Designing a minibinder against a phage MazG-like pyrophosphatase

The site on this MazG-like pyrophosphatase from Caudoviricetes posed a mixed chemical problem. It combined charged side chains, exposed hydrophobic groups and glycine-containing loops with accessible backbone. A binder had to cover the greasy parts without stranding the polar ones away from water.

Target sequence: MSYIPEIGERVELVEDYGHHLKGEAGVATRINSRSGNGEVLVGVKMDARRYGSGHLSCFAKRLKPEQPKLKFETVDVLQEVQRVSALFGKRRPLTPVMLQLQEELGELSTEVAIATGTKRRTPSEDGVAGEAVDVAIVALDIAMLETGGDIEAIKAIFERKLAKWESYK

Starting binder, 75 residues: QRSERSLEEDATDMSAIYQLYVRGDFFLDEEEIRDFFRNMRAIFEAIRRLFRDNPEFRDDPEGRELFEFLRKFFQ

Backbone model:
Amino acid sequence: MSYIPEIGERVELVEDYGHHLKGEAGVATRINSRSGNGEVLVGVKMDARRYGSGHLSCFAKRLKPEQPKLKFETVDVLQEVQRVSALFGKRRPLTPVMLQLQEELGELSTEVAIATGTKRRTPSEDGVAGEAVDVAIVALDIAMLETGGDIEAIKAIFERKLAKWESYK
Amino acid sequence: QRSERSLEEDATDMSAIYQLYVRGDFFLDEEEIRDFFRNMRAIFEAIRRLFRDNPEFRDDPEGRELFEFLRKFFQ
């Protein structure tokens, strides 16, 4: 299965190439399929104009569709959950989301059993931490539904709950 | 850092693209060909650094042929 971009498509490098680094992105401006070795040659106008006009000629094997680059700070986590929650609808009933939460909690319990040696299975890609994040995301989805996506209200609740938790020390 | 094999693959691709351009199978305008040569020089300099930092690679006949090819290309 070979990826071949379309003219105008955003692309990124799968590995370092010349003076461009893995992950650098640009727009495909030319596609040539007349290579003698059967490889498709692509002209890319790179965003990073390290030298000259930013033109890069490379075979399509060095490219993939540009991937979203997620950087999370504390504020960005709630903003991303809000964005994704809204994609599934701002007025979903709580019952299906609560059932999903219970399912994710079950997966977390299984992953803990794997990590502690109670079950003989291969851990998931991100292990216990990954399943815990899944639980947290679904719980945050409930908070998004109940507050109408009010991130400031959710932040205030976080602050109060964390202060309470800290007070038990 | 880039490995010798990875840099050799870059140089092989650049050589293939250059041959397509010379044969008229792939057109590059004036600005694009200048950017192509800049990128090729970057690969050459990376290979030079690799050989400087890892002298044992000069005993590899394939690596020496690649280095000499690029040196002749840029004079």
């Amino acid at each position: 299965m070979s990826y071949i971009p379309e003219i105008g498509e955003r692309v990124e490098l799968v590995e370092d190439y010349g003076h461009h680094l893995k992950g650098e992105a640009g727009v495909a401006t030319r596609i040539n399929s007349r290579s003698g070795n059967g490889e498709v040659l692509v002209g890319v106008k790179m965003d990073a104009r390290r030298y000259g006009s930013g033109h890069l000629s490379c075979f399509a094997k060095r490219l993939k569709p540009e991937q979203p680059k997620l950087k999370f700070e504390t504020v960005d986590v709630l903003q991303e959950v809000q964005r994704v929650s809204a994609l599934f609808g701002k007025r979903r009933p709580l019952t299906p989301v609560m059932l999903q939460l219970q399912e994710e909690l079950g997966e977390l319990s299984t992953e803990v059993a794997i990590a502690t040696g109670t079950k003989r299975r291969t851990p998931s890609e991100d292990g216990v931490a990954g399943e815990a994040v899944d639980v947290a995301i679904v719980a945050l989805d409930i908070a998004m539904l109940e507050t109408g996506g009010d991130i400031e209200a959710i932040k205030a609740i976080f602050e109060r709950k964390l202060a309470k938790w800290e007070s038990y020390k | 850092q880039r490995s010798e094999r990875s840099l050799e693959e870059d140089a092989t691709d650049m050589s293939a693209i250059y041959q397509l351009y010379v044969r008229g199978d792939f057109f590059l305008d004036e600005e694009e060909i200048r950017d192509f040569f800049r990128n090729m020089r970057a690969i050459f300099e990376a290979i030079r650094r690799l050989f400087r930092d890892n002298p044992e690679f000069r005993d590899d006949p394939e690596g020496r042929e690649l280095f000499e090819f690029l040196r002749k290309f840029f004079q």

All structures and outcomes here came from computation, and none was measured in the lab. Each step applied swaps to the binder sequence of the running best, initially the starting design, and was compared with it.

Step 1. D10F, F27N, E31Y and N39L came out far behind in the prediction, with no reliable binding mode. Binder D10 had formed a salt bridge with target R62, and binder N39 had hydrogen-bonded to the backbone of target H19. Neither phenylalanine nor leucine can make those bonds, but no single swap could be blamed.

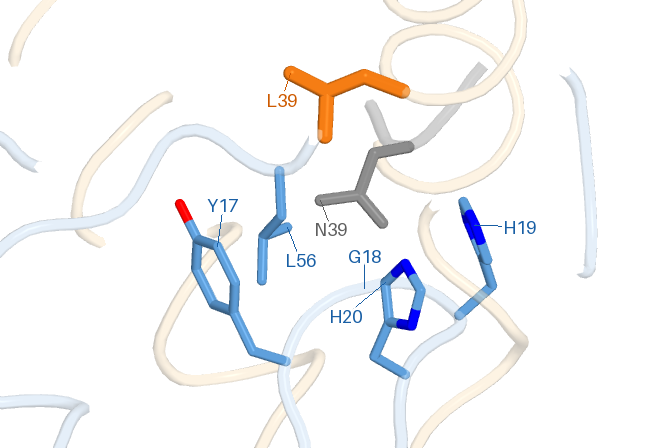
N39L overlaid on the earlier pose near target G18, H19 and L56, with the old side chain gray, the new one orange and target residues blue. The close-ups each come from a single predicted structure, whose polar contacts are dashed; only those that persist from model to model count as bonds in the text.

Step 2. F26Q, E32D, D35T and A42H underperformed badly in silico, leaving the placement uncertain. On the binder's second helix, E32 had paired with target R30, and D35 had hydrogen-bonded to the backbone of target S53, G54 and H55. Shortening one acid and removing the other may have disrupted both, while F26Q gave up a ring that had covered target L41.

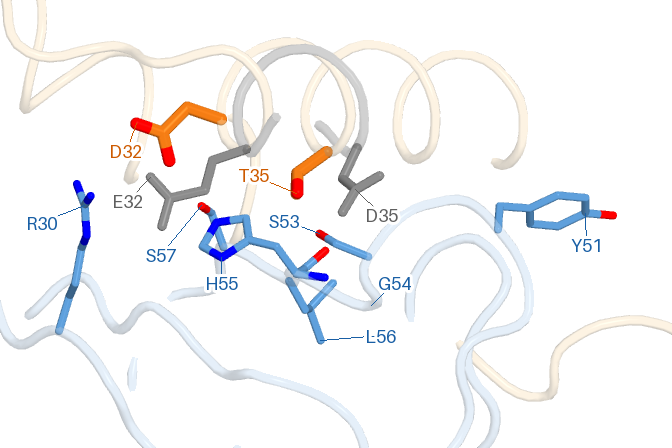
D35T and E32D overlaid on the earlier pose near target R30, S53, G54 and H55.

Step 3. R38V improved predicted binding and became the running best. Like the arginine, this second-helix valine rested against target Y51, and neighboring binder N39 now both touched and hydrogen-bonded to that tyrosine. A compact hydrophobic side chain perhaps let the ring settle more snugly against the helix.

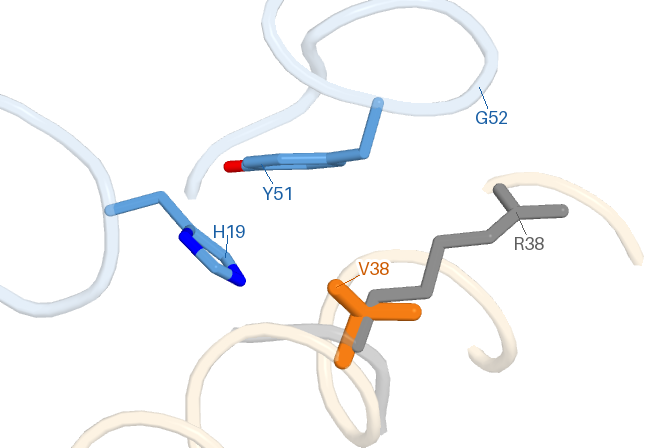
R38V with target H19, Y51 and G52.

Step 4. With D13G and E31D, predicted binding was sharply reduced and no dependable complex emerged. Binder D13, in the first helix, had lain against target F59 and formed salt bridges with target K61 and R62, whereas binder E31 had only grazed target S53. D13G, which removed the charge and could also loosen the helix, was the likelier cause.

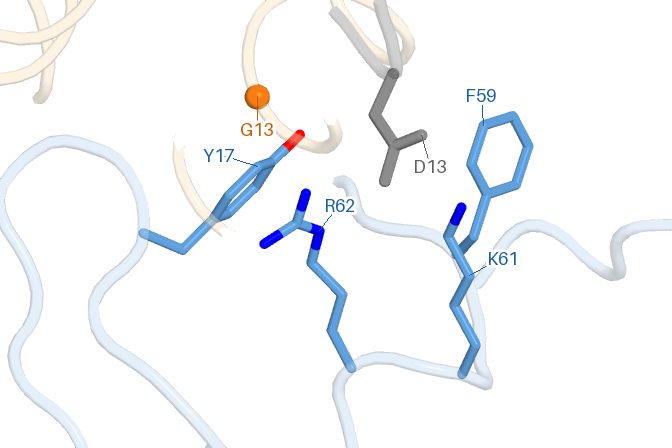
D13G overlaid on the earlier pose near target F59, K61 and R62.

Step 5. F36Y came out behind in the prediction. The second-helix phenylalanine had brushed target S57, but the tyrosine held no consistent contact. Binder I17 also lost target S57 and C58, and binder N39 lost its hydrogen bond to target Y51. The added hydroxyl may have fitted poorly and shifted the surrounding packing.

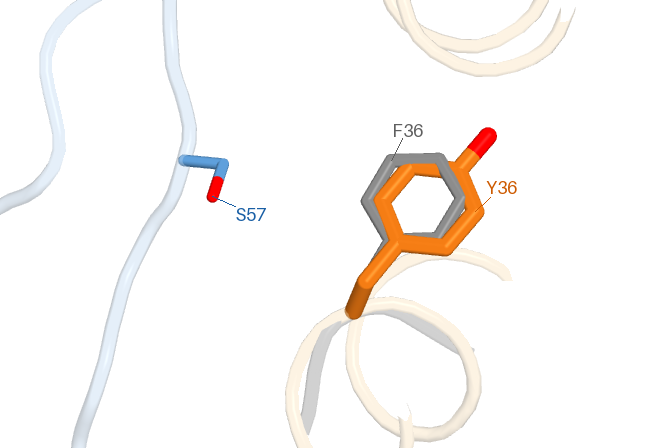
F36Y with target S57.

Step 6. D10M, M14I, V38L and I43Y reduced predicted binding greatly, and the model could not place the binder with confidence. As in step 1, the acid facing target R62 was gone. Binder M14 and I43 had met target Y17 and G18, so a branched residue and a bulky ring might also have crowded that loop.

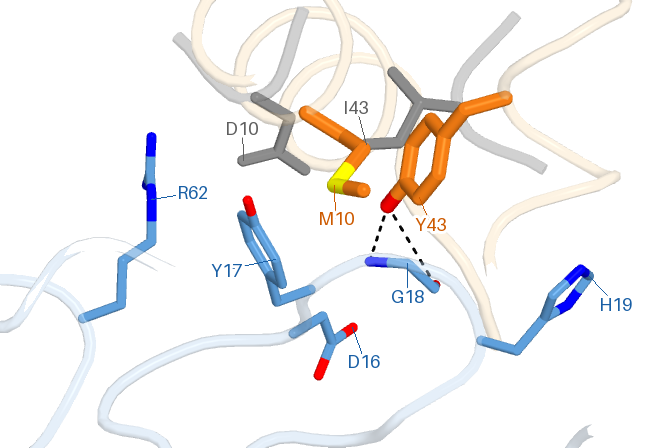
D10M and I43Y with target Y17, G18 and R62.

Step 7. D13S fell far behind in the prediction, yielding no trustworthy docking. This lone swap isolated the position. Serine can hydrogen-bond, but it has no negative charge to offer target K61 and R62, which suggested that those salt bridges anchored the first helix.

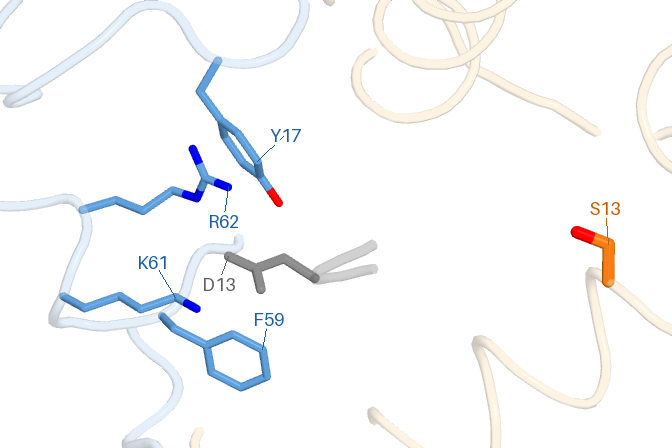
D13S overlaid on the earlier pose near target F59, K61 and R62.

Step 8. R5E, I17T, F27E and N39S underperformed in silico. Binder I17 had spanned target L41, S57, C58 and F59, while the smaller, more polar threonine reached only L41. Serine at binder 39 lost the hydrogen bonds to target H19 and Y51. Thinner packing at both sites was a plausible cause, since position 27 kept its backbone bond to target R30 and position 5 stayed out of contact.

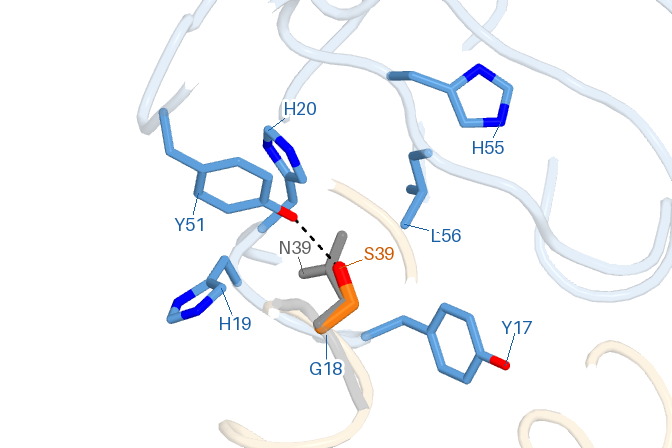
N39S with target G18, H19, Y51 and L56.

Step 9. For D13N and D35R, predicted binding dropped steeply, with no convincing arrangement of the two chains. Asparagine kept the size of binder D13 but not its charge. Arginine put a long cation where binder D35 had accepted hydrogen bonds from the target's S53–H55 stretch. Either might have been enough.

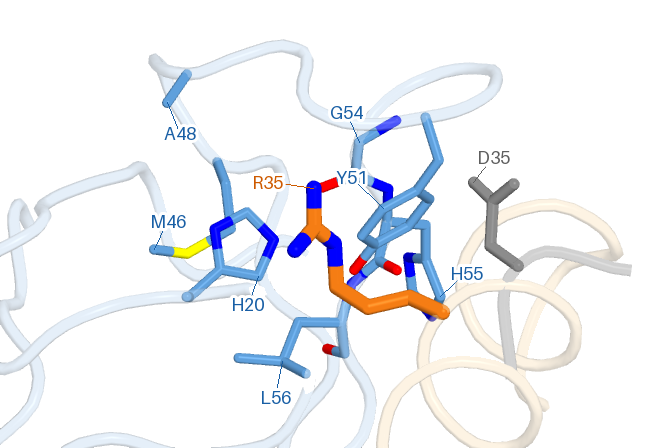
D35R overlaid on the earlier pose near target Y51, G54 and H55.

Step 10. R2Q, L20F, F26Y and L28R came out well behind in the prediction, and the pose was unresolved. Binder L20 had contacted target S35 and F59, and F26, in the binder's connecting loop, had covered target N32 and L41. Extra bulk or polarity may have spoiled this fit, though the swaps could not be separated.

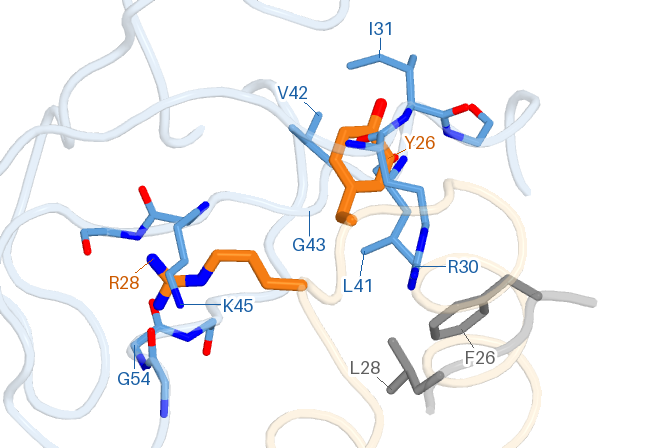
F26Y and L28R overlaid on the earlier pose near target N32, L41 and H55.

Step 11. E9S and M14A outperformed the running best in silico and were carried forward. In the first helix, serine kept the glutamate's backbone hydrogen bond to target R62 and added one from its side chain. Alanine gave up most of the methionine's contact with target Y17, which binder I43 now reached. The gain could have come from the new bond, the repacking or both.

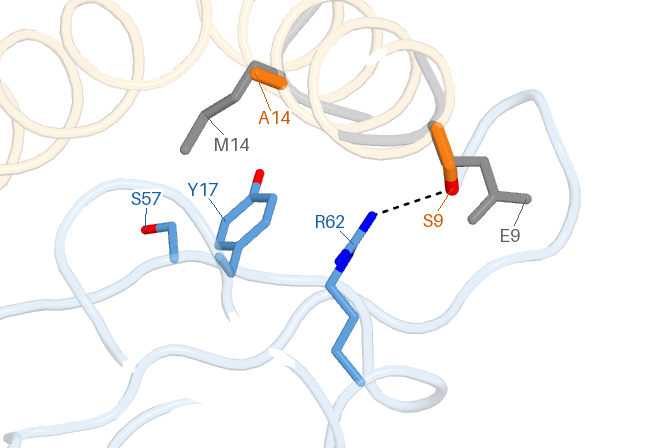
E9S and M14A with target Y17 and R62.

Step 12. Predicted binding was much reduced by D10Q, D13R, L20I and E32R, which gave no credible complex. The binder lost the acids that had paired with target R30, K61 and R62. The incoming arginines would have faced positive charges, making repulsion a reasonable explanation.

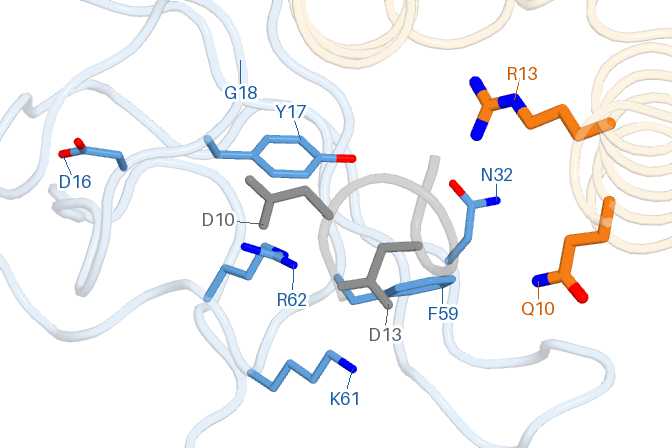
D13R and D10Q overlaid on the earlier pose near target Y17, K61 and R62.

Step 13. D13W, D35I, V38S and N39I underperformed heavily in silico, without a settled pose. Hydrophobic side chains could replace neither the salt bridges of binder D13 nor the hydrogen bonds of binder D35. Serine also offered target Y51 less surface than valine had. Each swap's share remained unknown.

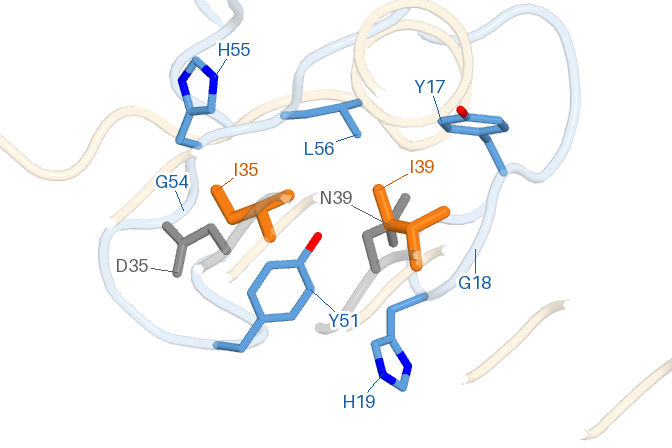
D35I and N39I overlaid on the earlier pose near target H19, Y51, G54 and H55.

Step 14. F27M, E31D, V38I and A42F left predicted binding essentially unchanged and were not kept. Binder 27 still bonded to target R30 through its backbone, which needs no particular side chain. Isoleucine at binder 38 still met target Y51, and phenylalanine at 42 met target G18 and H19 as alanine had. That E31D was tolerated here pointed further to D13G in step 4.

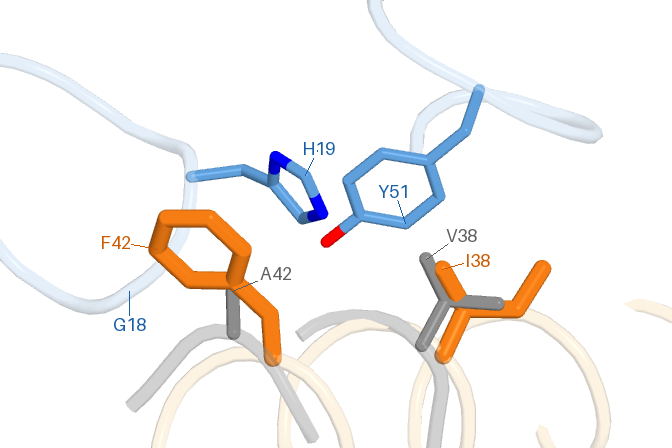
A42F and V38I with target G18, H19 and Y51.

Step 15. S6Q, S15L, R34D and A42Y came out ahead in the prediction and formed the new running best. Unlike the shorter serine, binder Q6 reached the backbone of target D16 with a hydrogen bond. Binder Y42 lay against target G18 and H19, while binder R2 gained a salt bridge to target D16 and bonds to the backbone of target G18 and H20. Binder 15 and 34 made no lasting contact. A firmer hold on the target loop probably helped, though no swap was isolated.

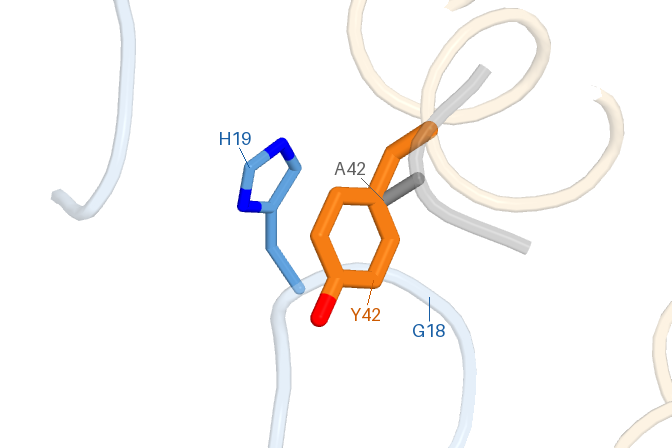
A42Y with target G18 and H19.

Step 16. N39I made no appreciable difference to predicted binding, so the asparagine stayed. Isoleucine gave up the hydrogen bonds to target H19 and Y51 but nestled against target Y51 and L56. Hydrophobic contact apparently compensated, making this swap a less likely cause of the drop in step 13.

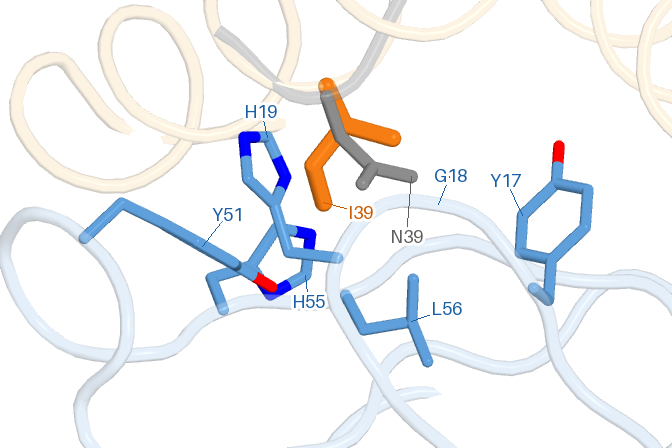
N39I with target H19, Y51 and L56.

Step 17. G63H came out level in the prediction and was not adopted. The position lay in the binder's fourth helix, where neither glycine nor histidine engaged the target.

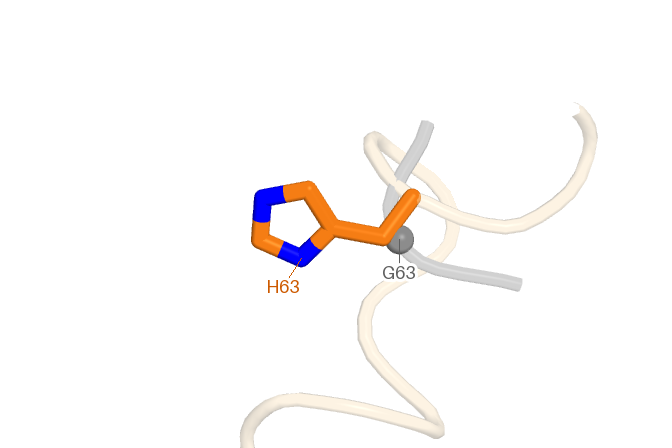
G63H, with no target residue close enough to draw.

The best design overall came from step 15. It carried S6Q, E9S, M14A, S15L, R34D, R38V and A42Y, and its predicted binding was far better than the start's, with a confidently modelled interface.

Final binder: QRSERQLESDATDALAIYQLYVRGDFFLDEEEIDDFFVNMRYIFEAIRRLFRDNPEFRDDPEGRELFEFLRKFFQ

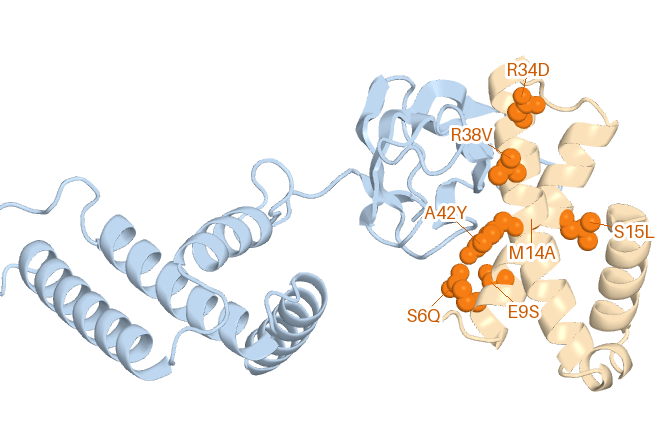
The final complex, with the target pale blue, the binder pale orange and side chains that differ from the start as orange spheres.

Above all, the predictions favored aspartate at binder 13, facing target K61 and R62. They also supported keeping binder D10 against target R62, E32 against target R30, and D35 against the target's S53–H55 backbone, although these were only changed alongside other residues. Between those polar anchors, binder I17, L20 and F26 supplied hydrophobic cover for target L41 and F59.

Target Y51 was best served by a compact hydrophobic residue at binder 38, with asparagine or isoleucine at 39. Binder S9 with A14 was favored near target R62 and Y17, as was the group including Q6 and Y42, alongside the existing R2, around the target's D16–H20 loop. The changes to avoid, by these predictions, were neutralizing or reversing the interface acids, adding a hydroxyl at binder 36, and shrinking binder 17 and 39 together to small polar residues.